# Designing a minibinder against an HMA domain-containing protein

The target, an HMA domain-containing protein from Bacteroidota: MKLILTISFMFAMGVSIGQTQQTPTTQQSNAQLFAQCMFDIPNQAELDQLTFDIYTNHPDVEMVRLDLNTQRAFVVTTGSLPLSESDFISWFDQYSGTVNCVQVGVYGVDAMNPYPFTNCSQ

The starting binder, a helical design of 91 residues: QEERLRRYSRDFAADPGWDSASDELFYIVLRLVRNFNEENMEYFIEQVRTVDEDTIEEFIELVRTLLARKSDSERREALEFMLRILLERLQ

The predicted pose of the binder on its target:
């Protein structure tokens, strides 16, 4: 019913129309971040070691997966710390030179590039 | 936004390259080193009982490699606890 919808919108929008800019209400500015890339590390033991180092040295990391079969990485953070591409690449230590196809974004908001990552040699 | 999250979940979870079965114990190890507490200790013990001996041997090697590296006393204590439980499992 148009009347029911109008009344709900007028009272809610009458109160929250003053909030046309979608004001953050709880300081939930720590939206989760994601990062993904490809690499070249053909050894499961090295991947496990690197996964351990990334997780334990970066307390804002909630998930890190390094995949042997696809040679790709996926990371999700709490967003409590900024995450730049250069910092993310540096997490790979001696393998940083193999990292490519880097994407960093807001998890659940920015579209993640689907595997296989194309046009990423840039 | 909800459709983007669904897309992320589909791309991540449905990819046949991810080995989800081995991730559970590995993440329990990571969490226990990051937060050495009784809850995580009990969960580690429980999970160690559910995996095969080949997996246990792989994790013994991992933990020994991590112990050979210098780390703070709390991380070392967690790794030593885990090594003891893993070795007992091969009993």
């Amino acid at each position: 019913m148009k009347l029911i919808l109008t009344i709900s919108f007028m009272f809610a929008m009458g109160v929250s129309i003053g909030q046309t800019q979608q004001t953050p209400t709880t300081q939930q500015s720590n939206a989760q971040l994601f990062a993904q890339c490809m690499f070249d590390i053909p050894n499961q033991a090295e991947l496990d070691q690197l996964t351990f180092d990334i997780y334990t040295n970066h307390p804002d990391v909630e998930m890190v997966r390094l995949d042997l079969n696809t040679q790709r990485a996926f990371v999700v953070t709490t967003g409590s710390l900024p995450l730049s591409e250069s910092d993310f690449i540096s997490w790979f230590d001696q393998y940083s030179g193999t990292v490519n196809c880097v994407q960093v974004g807001v998890y659940g908001v920015d579209a993640m590039n689907p595997y296989p990552f194309t046009n990423c040699s840039q | 936004q909800e459709e983007r999250l669904r897309r992320y979940s589909r791309d991540f979870a449905a990819d046949p390259g991810w080995d989800s079965a081995s991730d559970e114990l590995f993440y329990i190890v990571l969490r226990l080193v990051r937060n050495f507490n009784e809850e995580n200790m009990e969960y580690f013990i429980e999970q160690v009982r559910t995996v095969d001996e080949d997996t246990i041997e792989e994790f013994i090697e991992l933990v020994r490699t991590l112990l050979a590296r210098k780390s703070d006393s709390e991380r070392r204590e967690a790794l030593e606890f885990m090594l003891r439980i893993l070795l007992e499992r091969l009993q």

The site spans a target helix carrying Thr51, Phe52 and Tyr55, and neighbouring strands carrying Met63, Arg65, Arg72 and Phe74. The binder's second helix lies against the target helix, while its first helix and the following loop reach across the strands. All structures and effects on binding here come from computed predictions, not measurements.

Each variant is built on the current lead, initially the starting binder, and compared with it. Mutations always refer to the binder.

## 1. Asp15 to Ser and Gly17 to Ser

Both positions lie in the loop after helix 1. Asp15 forms a salt bridge with target Arg72, while Gly17 only grazes target Asp67, Asn69 and Thr70.

Predicted affinity rises, and this variant becomes the current lead. Ser15 hydrogen-bonds to target Arg72, Ser17 has no steady partner, and the binder shifts, bringing its Asp11 against target Tyr107. The new seating may explain the gain, but neither mutation can be credited alone.

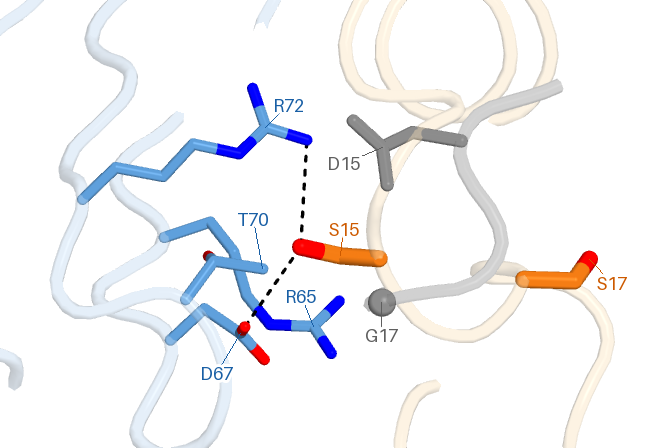
Asp15 to Ser and Gly17 to Ser, with the old binder overlaid on the new pose, old side chains gray, new ones orange, and target Arg65, Asp67, Thr70 and Arg72 blue. In every panel, a dashed line is a polar contact in that particular model; the discussion ignores those that don't recur across predictions.

## 2. Phe26 to Tyr

Phe26, in helix 2, rests on target Thr51. Tyrosine adds a hydroxyl to its ring.

The mutation is predicted to be tolerated, without displacing the lead. Tyr26 touches target Thr51 and Arg65, but binder Tyr27 loses its hydrogen bond to the backbone of target Val64. Gain and loss may cancel.

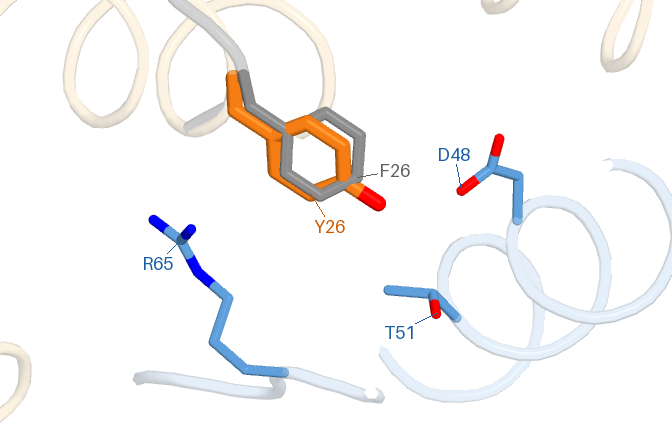
Phe26 to Tyr beside target Asp48, Thr51 and Arg65, with the old binder overlaid on the new pose.

## 3. Gln1 to Ser and Phe12 to Met

The terminal Gln1 has no steady target contact. Phe12, in helix 1, lies against target Arg65 and Phe74.

The variant scores below the lead and is dropped. Ser1 remains unengaged, and Met12 keeps both partners while adding target Arg72, so the contacts do not explain the decline. A flat ring may suit this surface better than a flexible chain, although the pair does not isolate that effect.

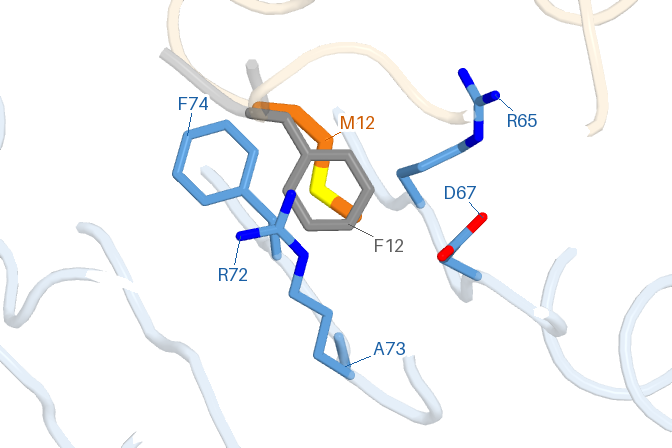
Phe12 to Met among target Arg65, Asp67, Arg72, Ala73 and Phe74.

## 4. Tyr8 to Lys

Tyr8, in helix 1, nestles against target Met63, Val76 and Tyr107 and hydrogen-bonds to target Gln32 and Glu62.

Lysine is expected to reduce affinity, so tyrosine stays. Lys8 finds no lasting partner, and binder Arg4, Arg7 and Asp11 lose contacts too. A ring on this largely hydrophobic patch probably steadies the whole helix in a way that a flexible, charged chain cannot.

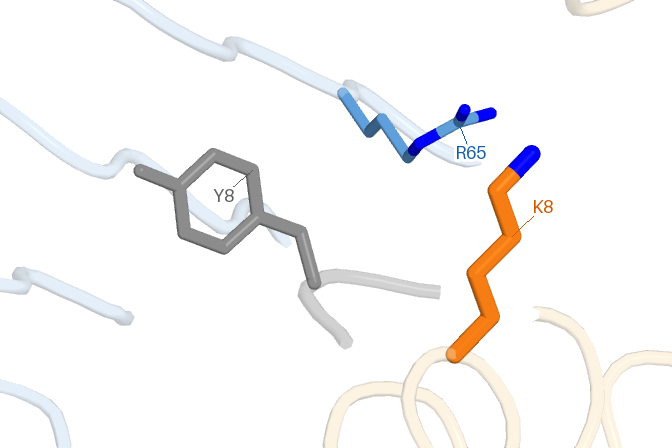
Tyr8 to Lys near target Arg65, with the old binder overlaid on the new pose.

## 5. Trp18 to Arg

In the current lead, the loop residue Trp18 leans on target Arg65. The mutation exchanges a bulky ring for a long, positive side chain.

Predicted affinity rises sharply, and the variant takes the lead. Arg18 lies along target Gln44 and forms a salt bridge with target Asp48. As the pose shifts, binder Ser17 engages target Gln44 and Leu68, and the backbone of binder Ser15 bonds to target Asn69. Charge pairing plausibly draws the loop into a better position.

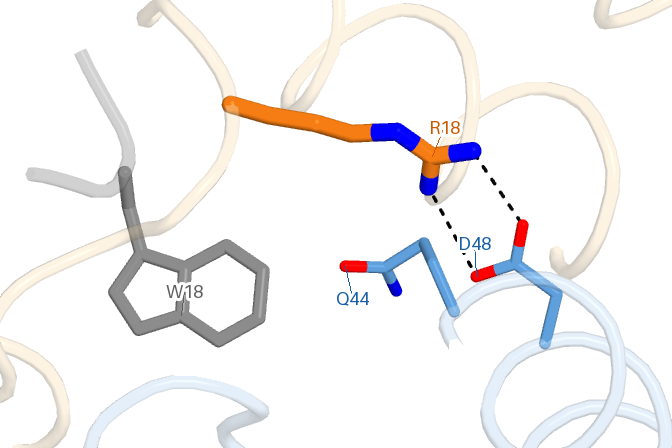
Trp18 to Arg beside target Gln44 and Asp48, with the old binder overlaid on the new pose.

## 6. Phe12 to Tyr

Phe12 now touches target Arg65, Asp67, Arg72 and Phe74.

This variant scores level with the lead and is not adopted. Tyr12 holds on to target Arg72 and Phe74 but leaves the other two. An aromatic ring seems sufficient here, with no net benefit from the hydroxyl.

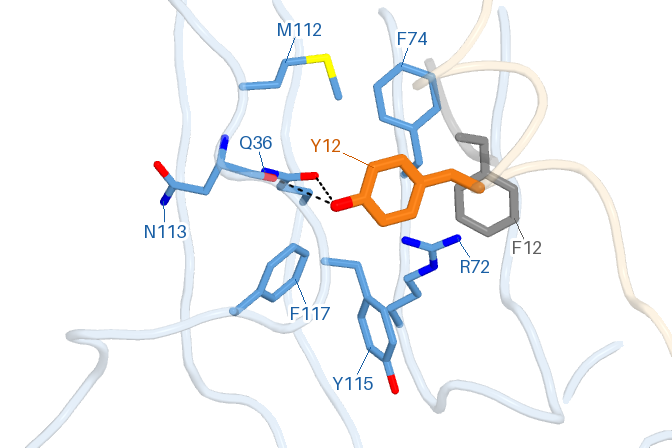
Phe12 to Tyr with surrounding target residues, including Arg72, Phe74 and Met112.

## 7. Arg4 to Lys

Arg4, early in helix 1, forms a salt bridge with target Glu62.

Predicted affinity is essentially unchanged, and the lead keeps arginine. Lys4 makes the same bridge, suggesting that either positive group serves.

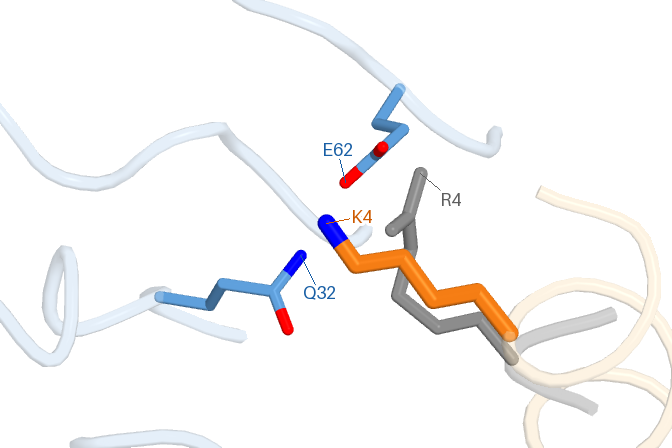
Arg4 to Lys beside target Gln32 and Glu62.

## 8. Leu30 to Phe

Leu30 projects from helix 2 onto the rings of target Phe52 and Tyr55.

The mutation is predicted to be severely damaging and is discarded. Phe30 keeps those partners and adds target Thr51, but the binder moves, and its Ser15, Ser17 and Tyr27 lose contacts. The larger, stiffer side chain probably wedges the surfaces out of alignment. An extra local contact can come at a cost elsewhere.

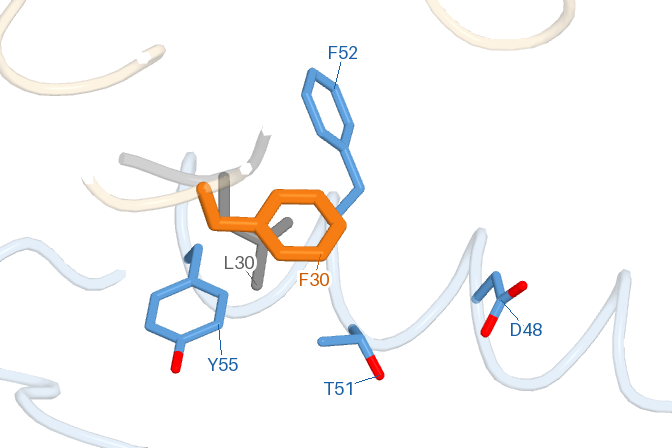
Leu30 to Phe against target Asp48, Thr51, Phe52 and Tyr55.

## 9. Arg34 to Leu

Arg34, in helix 2, hydrogen-bonds to the target backbone at Tyr55, His58 and Val61, and rests against target Tyr55 and Pro59.

By the model, this variant is far less likely to bind, and the lead stands. Leu34 touches only target Thr56. Carbonyls at the end of a helix often lack internal hydrogen-bond partners, and arginine can satisfy several at once. Leucine's side chain cannot, which likely explains the loss.

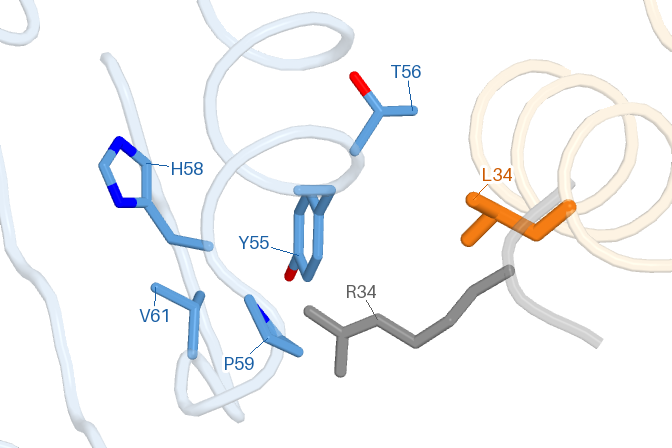
Arg34 to Leu near target Tyr55, Thr56, His58, Pro59 and Val61.

## 10. Tyr8 to Phe and Phe26 to Ile

The first mutation removes the hydroxyl that links Tyr8 to target Gln32 and Glu62. The second replaces a ring lying on target Asp48 and Thr51.

Predicted affinity falls, and neither is kept. Phe8 stays on its hydrophobic patch without the hydrogen bonds, while the shorter Ile26 loses steady contact with the target. Either loss, or both, could be responsible.

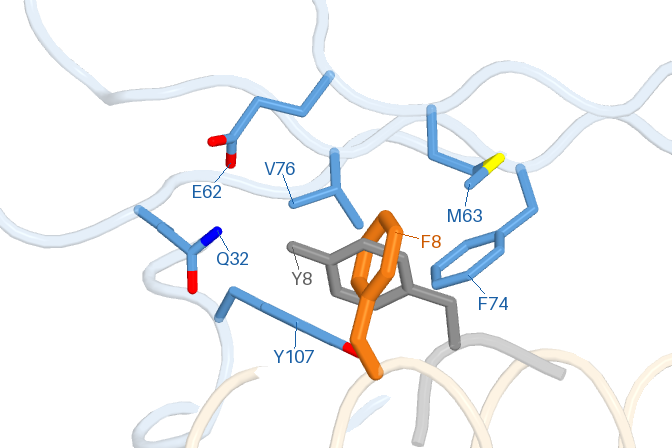
Tyr8 to Phe among target Gln32, Glu62, Met63, Phe74, Val76 and Tyr107.

## 11. Phe26 to Lys and Tyr27 to Lys

These neighbours in helix 2 span the site: Phe26 meets target Asp48 and Thr51, while Tyr27 touches target Arg65 and bonds to the backbone of target Val64.

The pair scores far below the lead and is rejected. The binder cannot be placed reliably, so no new contacts can be read. Losing both rings and putting positive charge near target Arg65 are plausible causes.

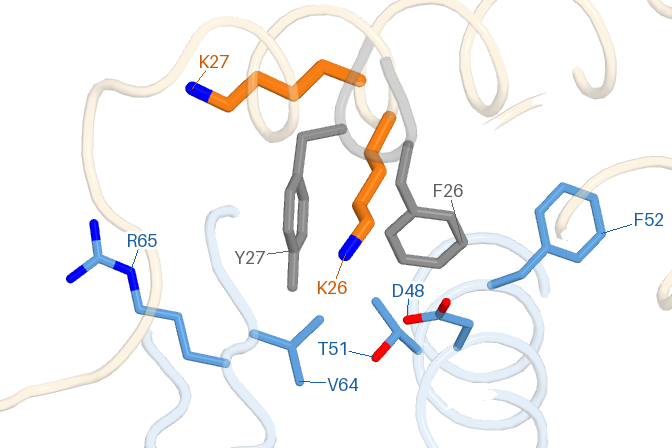
Phe26 to Lys and Tyr27 to Lys with target Asp48, Thr51, Phe52, Val64 and Arg65.

## 12. Ser17 to Tyr

In the loop, Ser17 hydrogen-bonds to target Gln44 and sits against target Leu68.

Tyrosine is predicted to be damaging, so serine remains. Tyr17 merely brushes target Arg65 and Asp67, and binder Ser15 loses its backbone bond to target Asn69. The loop's close fit probably leaves too little room for a large ring.

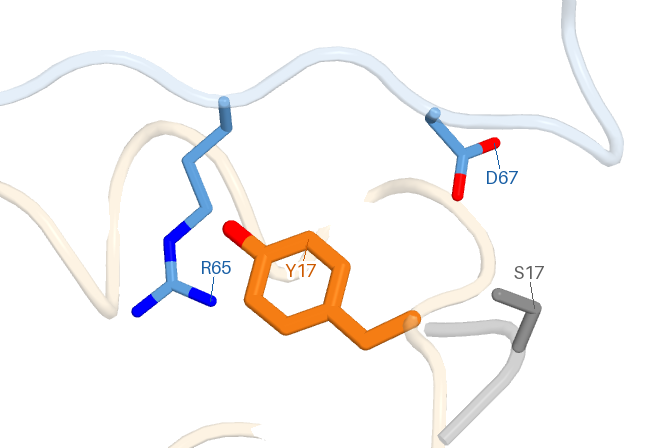
Ser17 to Tyr near target Arg65 and Asp67, with the old binder overlaid on the new pose.

## 13. Phe12 to Arg and Arg34 to Phe

Phe12 covers the target strands around Arg65, Arg72 and Phe74, while Arg34 holds the target backbone at Tyr55, His58 and Val61.

Predicted affinity falls steeply, leaving the lead unchanged, and no trustworthy pose emerges. Variant 9 suggests that losing binder Arg34 could suffice. Repulsion between binder Arg12 and the target's arginines may also contribute.

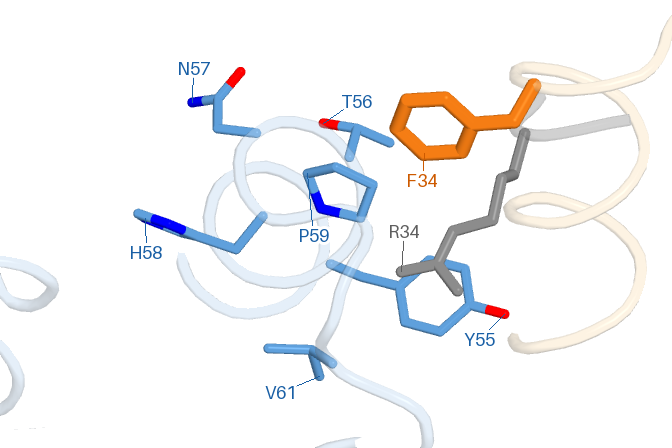
Arg34 to Phe near target Tyr55, His58, Pro59 and Val61, with the variant overlaid on the earlier pose.

## 14. Tyr43 to Phe and Glu58 to Tyr

Neither Tyr43, in helix 3, nor Glu58, in helix 4, has a steady partner on the target.

Together the mutations are expected to enhance affinity, and both enter the lead. Phe43 stays out of contact, whereas Tyr58 settles on target Ala45 and hydrogen-bonds to target Asp48. Binder Arg69 and Arg75 lose hydrogen bonds as the pose adjusts. Replacing a negative charge with a hydrogen-bond donor near target Asp48 is a plausible benefit, but a contribution from Phe43 cannot be excluded.

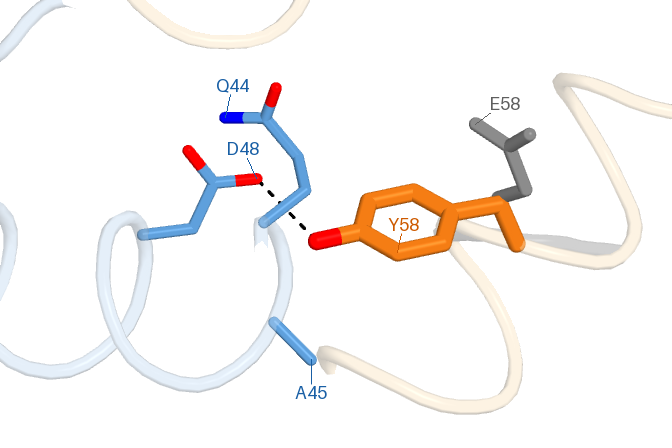
Glu58 to Tyr beside target Gln44, Ala45 and Asp48.

## 15. Arg7 to Val and Tyr8 to Trp

In helix 1, Arg7 only skims target Gln32 and Tyr107. Tyr8 bonds to target Gln32 and Glu62 and covers target Met63, Val76 and Tyr107.

The pair is predicted to be tolerated but is not carried forward. Val7 makes no steady contact, and Trp8 moves onto target Phe74. A larger ring may compensate through different packing, so tyrosine's hydrogen bonds do not appear indispensable.

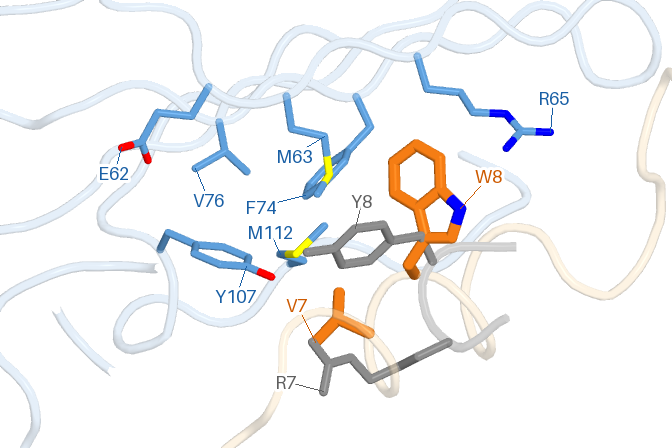
Arg7 to Val and Tyr8 to Trp with target residues including Met63, Phe74, Val76 and Tyr107.

## 16. Arg7 to Gln

Here Arg7, with its glancing contacts to target Gln32 and Tyr107, is changed alone.

The variant scores about the same as the lead, which is retained. Gln7 only grazes target Tyr107, consistent with a peripheral position that contributes little.

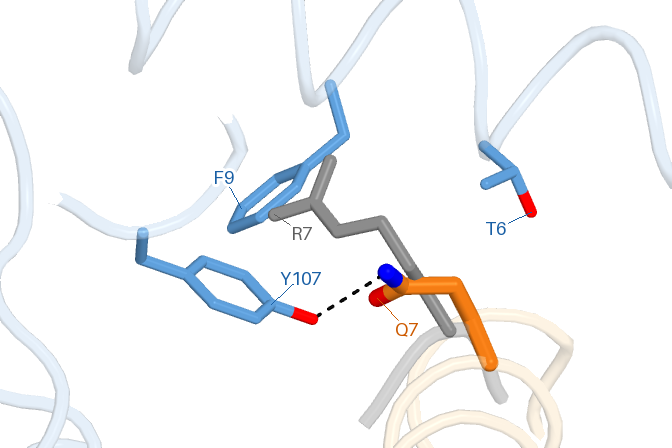
Arg7 to Gln with target Thr6, Phe9 and Tyr107, the old binder overlaid on the new pose.

## The final design

The best design overall is variant 14, which scores far above the start and has a confidently predicted interface. It carries Asp15 to Ser, Gly17 to Ser, Trp18 to Arg, Tyr43 to Phe and Glu58 to Tyr.

Its sequence: QEERLRRYSRDFAASPSRDSASDELFYIVLRLVRNFNEENMEFFIEQVRTVDEDTIEYFIELVRTLLARKSDSERREALEFMLRILLERLQ

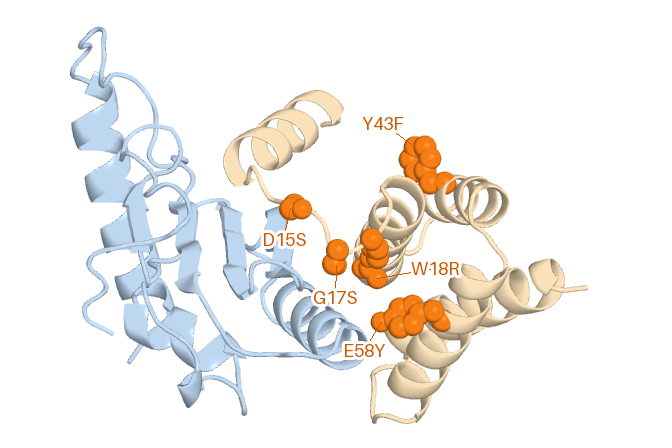
The final complex, with the target pale blue, the binder pale orange and side chains that differ from the start as orange spheres.

## What this target wants from a binder

Along the target helix, the predictions most clearly favor three binder residues: Arg18 pairing with target Asp48, Leu30 fitting against target Phe52 and Tyr55, and Arg34 bonding to the target backbone at the helix end. Paired mutations give less direct support for aromatic rings at binder positions 26 and 27 and for tyrosine at 58.

Over the target strands, they favor aromatic residues at binder positions 8 and 12, with some freedom in the choice of ring. A small polar residue suits binder position 17, either arginine or lysine serves at 4, and position 7 is permissive.

The predictions argue against extra bulk at binder positions 17 and 30, hydrophobic replacements for Arg34, and trading the rings at 8, 12, 26 and 27 for positive side chains, although only position 8 tests that trade alone.